Interviewer: What is the target?

Designer: An antibiotic biosynthesis monooxygenase from Streptosporangiaceae, or possibly one domain of it. The site combines a helical patch with a long loop.

Interviewer: The target sequence is MTVRVLLRYRGSEDEIGAAFHTISRKLQGTPGLLGSELWRDIGDSRAFVVSSEWTSREAFDTWERGPDHKATTQPLRPYHDSAGGRAFELVEVVAAYR

The starting minibinder, 80 residues long, is SMEVLKEKAGKYIKENASKFTDDQLKDIGKDIDYYFTEFDDPEEALKFLITAFRALVPSYDFNSLEEILSPLAKVVKAAQ

Predicted structure:
């Protein structure tokens, strides 16, 4: 089953957007990565979510345990938002409709 | 190293475990592991960790933990 990884960030849209694009270019071709999106909270223009979709939990775990994940995702780390108490969310897609 | 911070934070939480629920302790443990594994700057990791803890357990005063770990984070950063 596919999984989604959600990470929360807070800051300037321009800086977060630039960091997201830098990371996304480096992630092209990653085994099991289906795509990623940057979401801006409609009610709070400084609150963002990066949502990535993976073919499986195992594909995400393999990449996360690999040598490159920390350096690749570093551009967004200064904007990390821990105010919700969770470092990130990992969810399995159990149902979907078009 | 970041392992010293992880160990010291873990010890503090274990010594104060009666003040947290089992679910809170589980989430606290995951955050300690995450922030002291994924971040290279120990002061940055500590800042995000304490912010996360204040959200997880708003009734607990984490100032004492922050005071214990802040000097250590500075020493660890200087050693990098």
């Amino acid at each position: 089953m596919t999984v989604r990884v959600l990470l929360r960030y807070r800051g300037s849209e321009d800086e977060i957007g630039a960091a997201f694009h830098t990371i996304s270019r480096k992630l092209q071709g990653t085994p099991g990565l289906l795509g990623s999106e940057l979401w801006r909270d409609i009610g709070d223009s400084r609150a963002f979510v990066v949502s990535s979709e993976w073919t499986s939990r195992e594909a995400f775990d393999t990449w996360e345990r690999g040598p490159d994940h920390k350096a690749t995702t570093q551009p967004l780390r200064p904007y990390h938002d821990s105010a919700g108490g969770r470092a990130f969310e990992l969810v399995e897609v159990v149902a979907a409709y078009r | 190293s970041m392992e010293v911070l992880k160990e010291k934070a873990g010890k503090y939480i274990k010594e104060n475990a009666s003040k947290f629920t089992d679910d809170q302790l589980k989430d606290i443990g995951k955050d300690i592991d995450y922030y002291f594994t994924e971040f290279d700057d120990p002061e940055e990791a500590l800042k995000f960790l304490i912010t996360a803890f204040r959200a997880l357990v708003p009734s607990y005063d984490f100032n004492s933990l922050e005071e214990i770990l802040s000097p250590l984070a500075k020493v660890v950063k200087a050693a990098q």

How do they meet?

Designer: The binder's second and third helices and their connecting loop face the target's helical His69, Lys70 and Arg77, and its loop from His80 to Phe88. All structures and binding effects here are computed predictions, not experimental measurements.

Interviewer: What does the binder substitution phenylalanine 39 to aspartate do?

Designer: Phe39, in the connecting loop, rests against the target's Arg77 and His80. The variant is predicted to weaken binding sharply and has no reliable pose. A small carboxylate probably cannot replace the ring's broad surface, even beside an arginine.

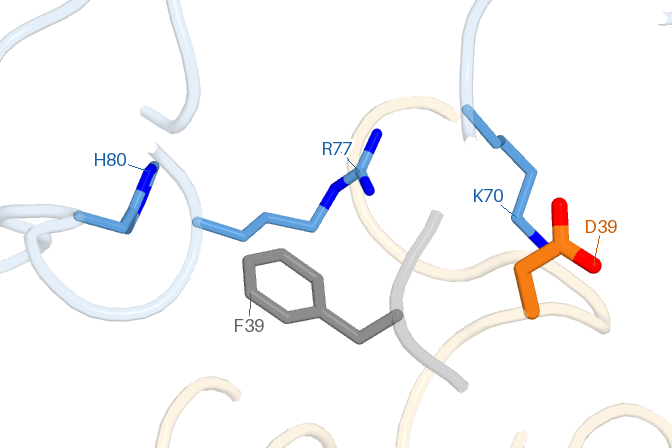
Phenylalanine 39 to aspartate, overlaid on the earlier pose near target Arg77 and His80, with the old side chain gray, the new orange and target residues blue. Only one of the repeated predictions is pictured each time, with dashes for its possible hydrogen bonds; the description keeps to bonds found in a majority of the models.

Interviewer: And phenylalanine 48 to serine?

Designer: Phe48, in helix 3, touches the target's His80 and makes a backbone hydrogen bond with its Ser82. The predicted loss is large, and the binder's placement becomes uncertain. Serine likely removes hydrophobic bulk needed against His80.

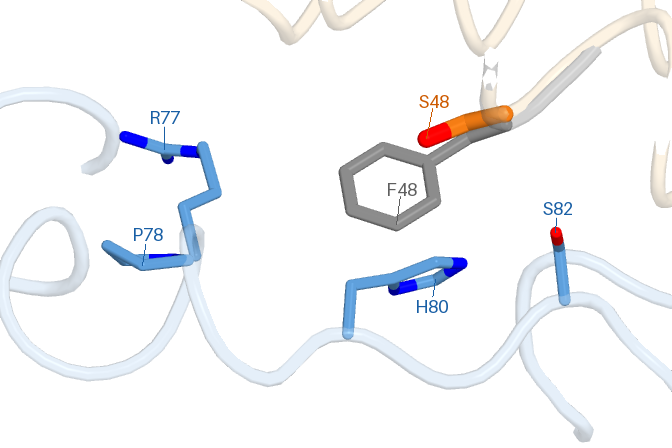
Phenylalanine 48 to serine, overlaid on the earlier pose near target His80 and Ser82.

Interviewer: What about threonine 51 to tryptophan?

Designer: Thr51, also in helix 3, meets the target's Ala83. This is another large predicted loss, with no dependable pose. The indole may be too big to fit against the target loop.

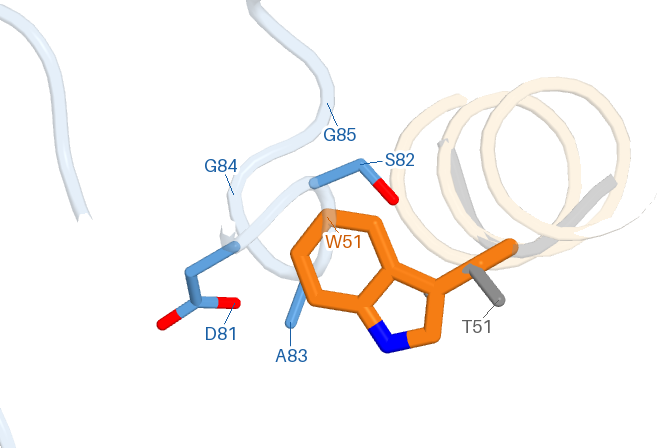
Threonine 51 to tryptophan, overlaid on the earlier pose near target Asp81 to Gly85.

Interviewer: Lysine 30 to arginine?

Designer: Lys30, in helix 2, has no lasting target contact. The substitution is predicted to strengthen binding greatly, so this becomes the working design. Arg30 lies against the target's Phe88 and hydrogen-bonds to its backbone, while binder Asp27 gains a salt bridge with target Arg86. Arginine's flat guanidinium may help secure this end of the interface in this design.

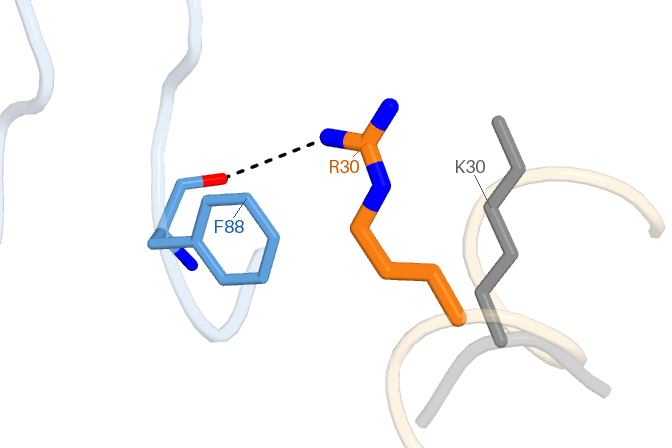
Lysine 30 to arginine, with target Phe88.

Interviewer: How does leucine 56 to serine fare?

Designer: Leu56, in helix 3, covers the target's Gly85. The variant is predicted to weaken binding and is set aside. Ser56 adds hydrogen bonds to the target's Gly85 backbone and Arg86, but binder Tyr34, Phe48 and Ala52 each lose a contact. The new bonds apparently fail to repay the lost nonpolar fit.

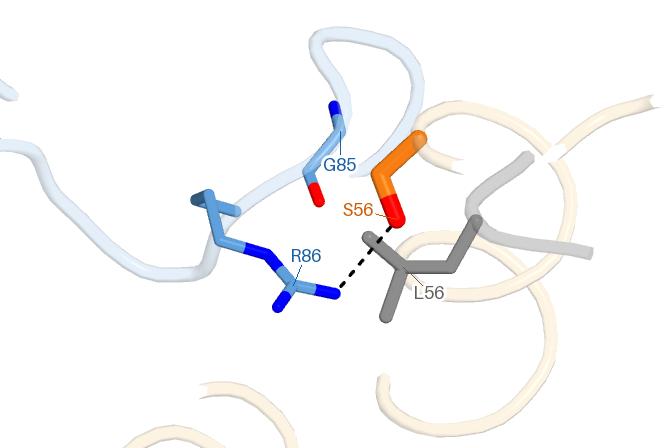
Leucine 56 to serine, with target Gly85 and Arg86.

Interviewer: What about glutamate 38 to glutamine with phenylalanine 39 to isoleucine?

Designer: Glu38, in helix 2, hydrogen-bonds to the target's His69 and forms a salt bridge with its Arg77, where Phe39 also rests. Together they bring a large predicted loss and no trustworthy pose. A charge and an aromatic ring disappear at once, so neither can be singled out.

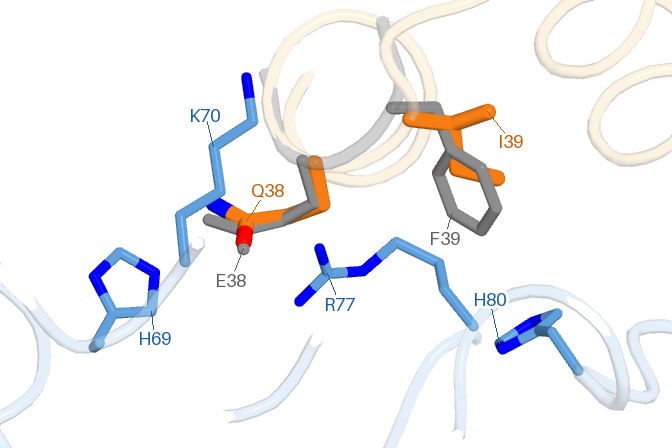
Glutamate 38 to glutamine and phenylalanine 39 to isoleucine, overlaid on the earlier pose near target His69, Arg77 and His80.

Interviewer: Aspartate 40 to glycine?

Designer: Asp40, in the connecting loop, forms a salt bridge with the target's Lys70. Glycine is predicted to weaken binding severely, leaving the pose unresolved. It removes the charge and may also loosen the loop.

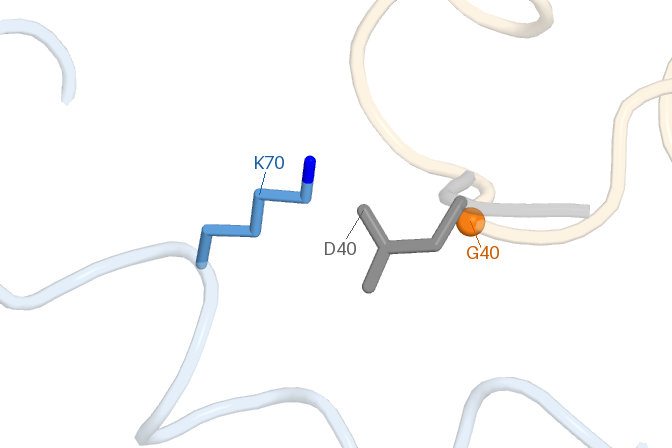
Aspartate 40 to glycine, overlaid on the earlier pose near target Lys70.

Interviewer: And tyrosine 35 to histidine?

Designer: Tyr35, in helix 2, hydrogen-bonds to the target's His80 and presses against both it and Ala87. The result is a large predicted loss. His35 bonds to target Ser82 instead, and binder Arg30 loses its hydrogen bond. The shorter ring probably cannot span tyrosine's two partners.

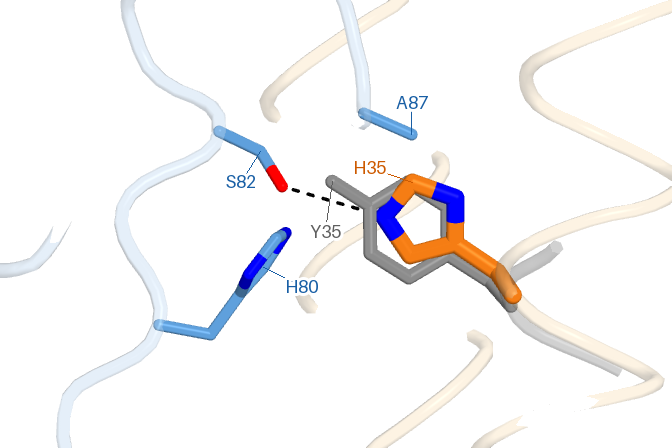
Tyrosine 35 to histidine, with target His80, Ser82 and Ala87.

Interviewer: What about tyrosine 35 to leucine?

Designer: This replaces the same link between target His80 and Ala87. It too is predicted to weaken binding greatly, and no clear pose emerges. Both replacements lack tyrosine's reach and hydroxyl, which suggests the position needs one or both.

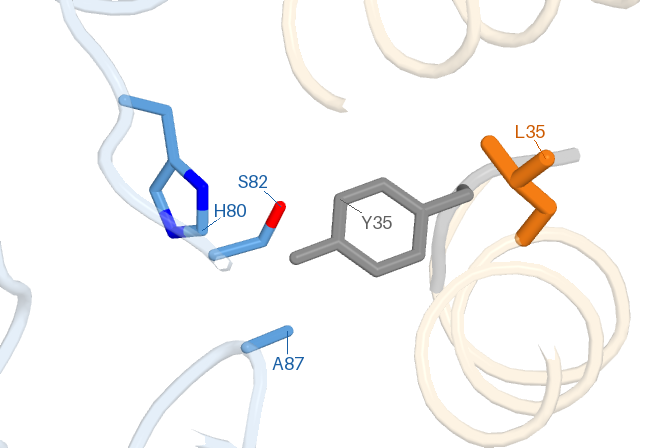
Tyrosine 35 to leucine, overlaid on the earlier pose near target His80, Ser82 and Ala87.

Interviewer: Alanine 52 to glycine?

Designer: Ala52, in helix 3, touches the target's Gly85. A predicted gain makes this the working design, with Arg30 retained. Gly52 only grazes target Ser82 and Gly85, while binder Asp31 gains contact with target Ala87. Removing the methyl may let the loop settle differently, though the contacts offer no clear explanation.

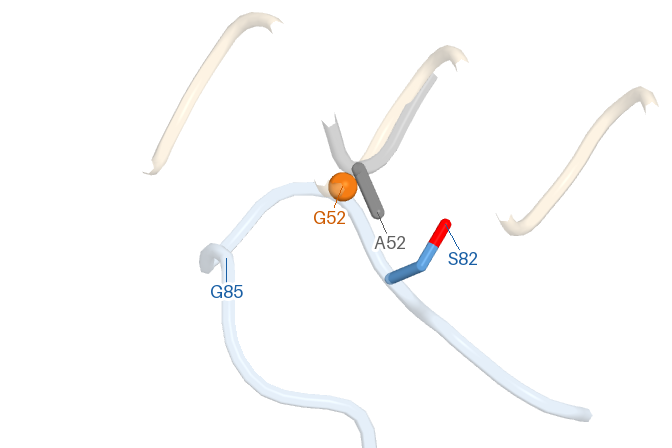
Alanine 52 to glycine, with target Ser82 and Gly85.

Interviewer: What happens with arginine 30 to tyrosine plus glutamate 38 to aspartate?

Designer: Arg30 holds the target's Phe88, though near the like-charged Arg86, and Glu38 engages its His69 and Arg77. The pair is predicted to weaken binding substantially. Tyr30 finds no stable partner, and Asp38 keeps the hydrogen bonds but loses the salt bridge. Either substitution, or both, could be responsible.

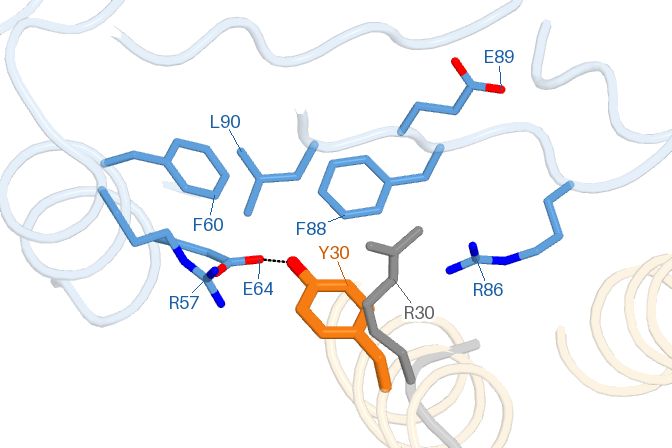
Arginine 30 to tyrosine, with target residues including Arg86, Phe88 and Leu90.

Interviewer: And aspartate 31 to asparagine with phenylalanine 48 to leucine?

Designer: Asp31, in helix 2, touches the target's Arg86 and Ala87 and bonds to the Ala87 backbone. Phe48 sits against its His80 and Ser82. The variant is predicted to strengthen binding, and both substitutions join the working design.

Asn31 adds a hydrogen bond to the target's Gly85 backbone, plausibly because an amide can donate as well as accept. Leu48 preserves phenylalanine's contacts, suggesting that hydrophobic bulk suffices there. Binder Tyr34 gains contact with target Leu7 and His80, while Arg30 loses its hydrogen bond. The credit cannot be divided between the substitutions.

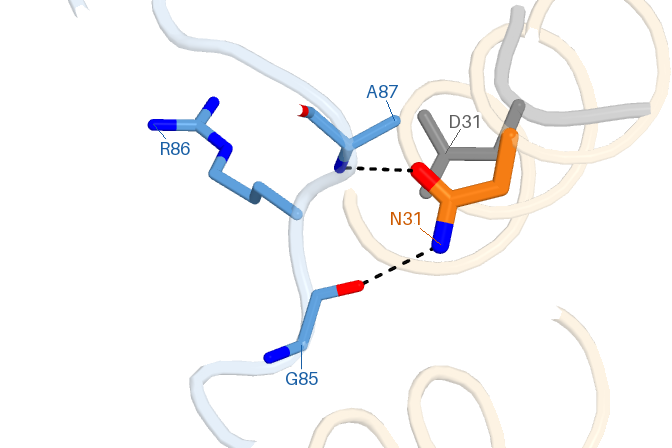
Aspartate 31 to asparagine, with target Gly85, Arg86 and Ala87.

Interviewer: Threonine 37 to glutamine?

Designer: Thr37, in helix 2, makes a backbone hydrogen bond with the target's Lys70. Predicted binding is essentially unchanged, and the working design keeps threonine. Gln37 makes the same bond, which probably depends little on the side chain.

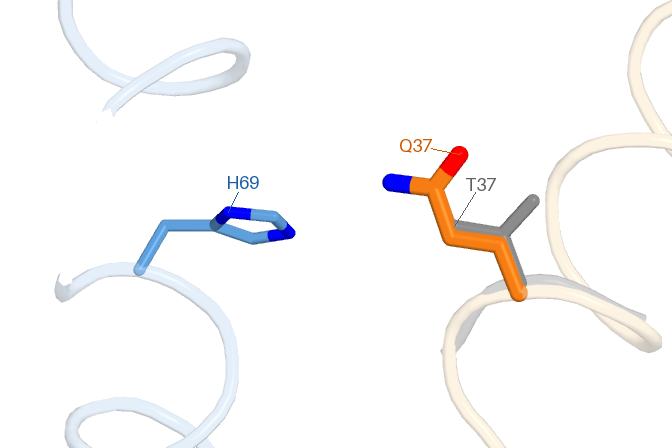
Threonine 37 to glutamine, with target His69.

Interviewer: What about phenylalanine 39 to histidine?

Designer: Phe39 still lies against the target's Arg77 and His80. Histidine gives a large predicted loss. It touches only Arg77, and binder Tyr35 loses its hydrogen bond to His80. Every variant replacing Phe39 fares poorly, suggesting a need for a large nonpolar ring.

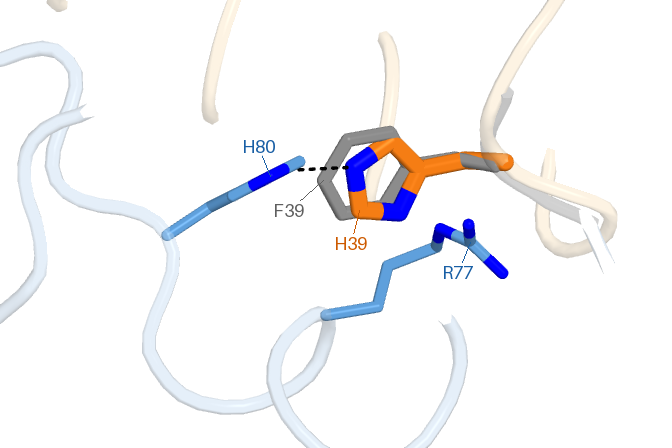
Phenylalanine 39 to histidine, with target Arg77 and His80.

Interviewer: And arginine 30 to lysine?

Designer: In the working design, Arg30 simply leans on the target's Phe88. The reversal makes little predicted difference, and arginine stays. Lys30 has no persistent contact. Arginine's earlier advantage seems to depend on its surroundings, perhaps fading once its hydrogen bond is gone.

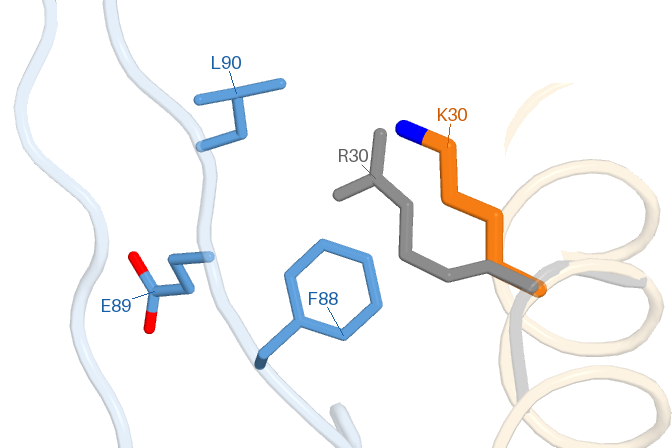
Arginine 30 to lysine, with target Phe88, Glu89 and Leu90.

Interviewer: Glutamate 38 to asparagine?

Designer: Glu38 bonds to the target's His69 and forms the Arg77 salt bridge. Predicted binding holds about level, so glutamate remains. Asn38 loses both interactions but still touches Arg77 and keeps a backbone hydrogen bond with it. The charge therefore looks dispensable here, which cautions against blaming its removal for the paired losses.

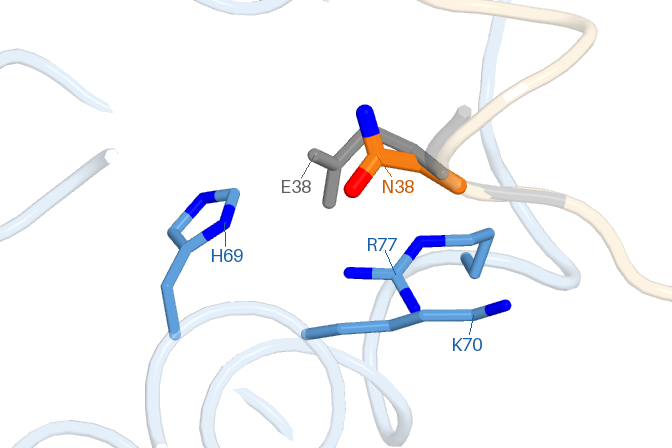
Glutamate 38 to asparagine, with target His69, Lys70 and Arg77.

Interviewer: Which design comes out best?

Designer: The one carrying Arg30, Asn31, Leu48 and Gly52, with a confidently modelled interface and a large predicted gain over the start.

Its sequence is SMEVLKEKAGKYIKENASKFTDDQLKDIGRNIDYYFTEFDDPEEALKLLITGFRALVPSYDFNSLEEILSPLAKVVKAAQ

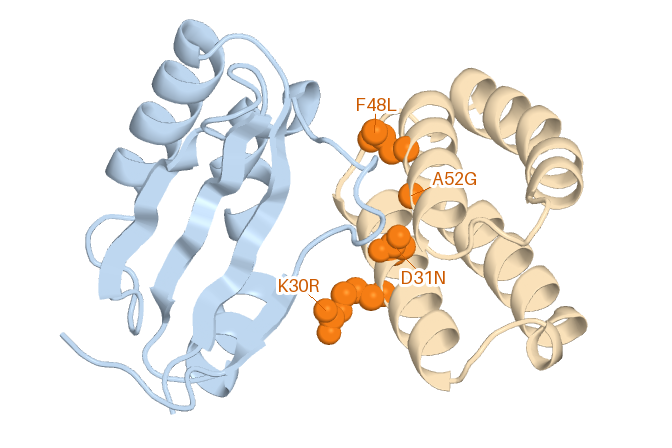
The final complex, with the target pale blue, the binder pale orange and side chains that differ from the start as orange spheres.

Interviewer: What does this target want from a binder?

Designer: The predictions favor enclosing the target's His80 with binder Tyr35, Phe39 and a sizeable hydrophobic residue at 48, with Asp40 facing target Lys70. Along the target loop, they favor compact residues at binder positions 51 and 52, leucine at 56, and Asn31, tested only alongside Leu48, for backbone hydrogen bonds. Binder Tyr34 and Asp27 add contacts but are never varied. Arg30 helps in some settings, while positions 37 and 38 tolerate certain polar replacements.

They disfavor small or more polar replacements for the residues around target His80, tryptophan at binder position 51, glycine at 40, and trading Leu56's nonpolar surface for extra hydrogen bonds.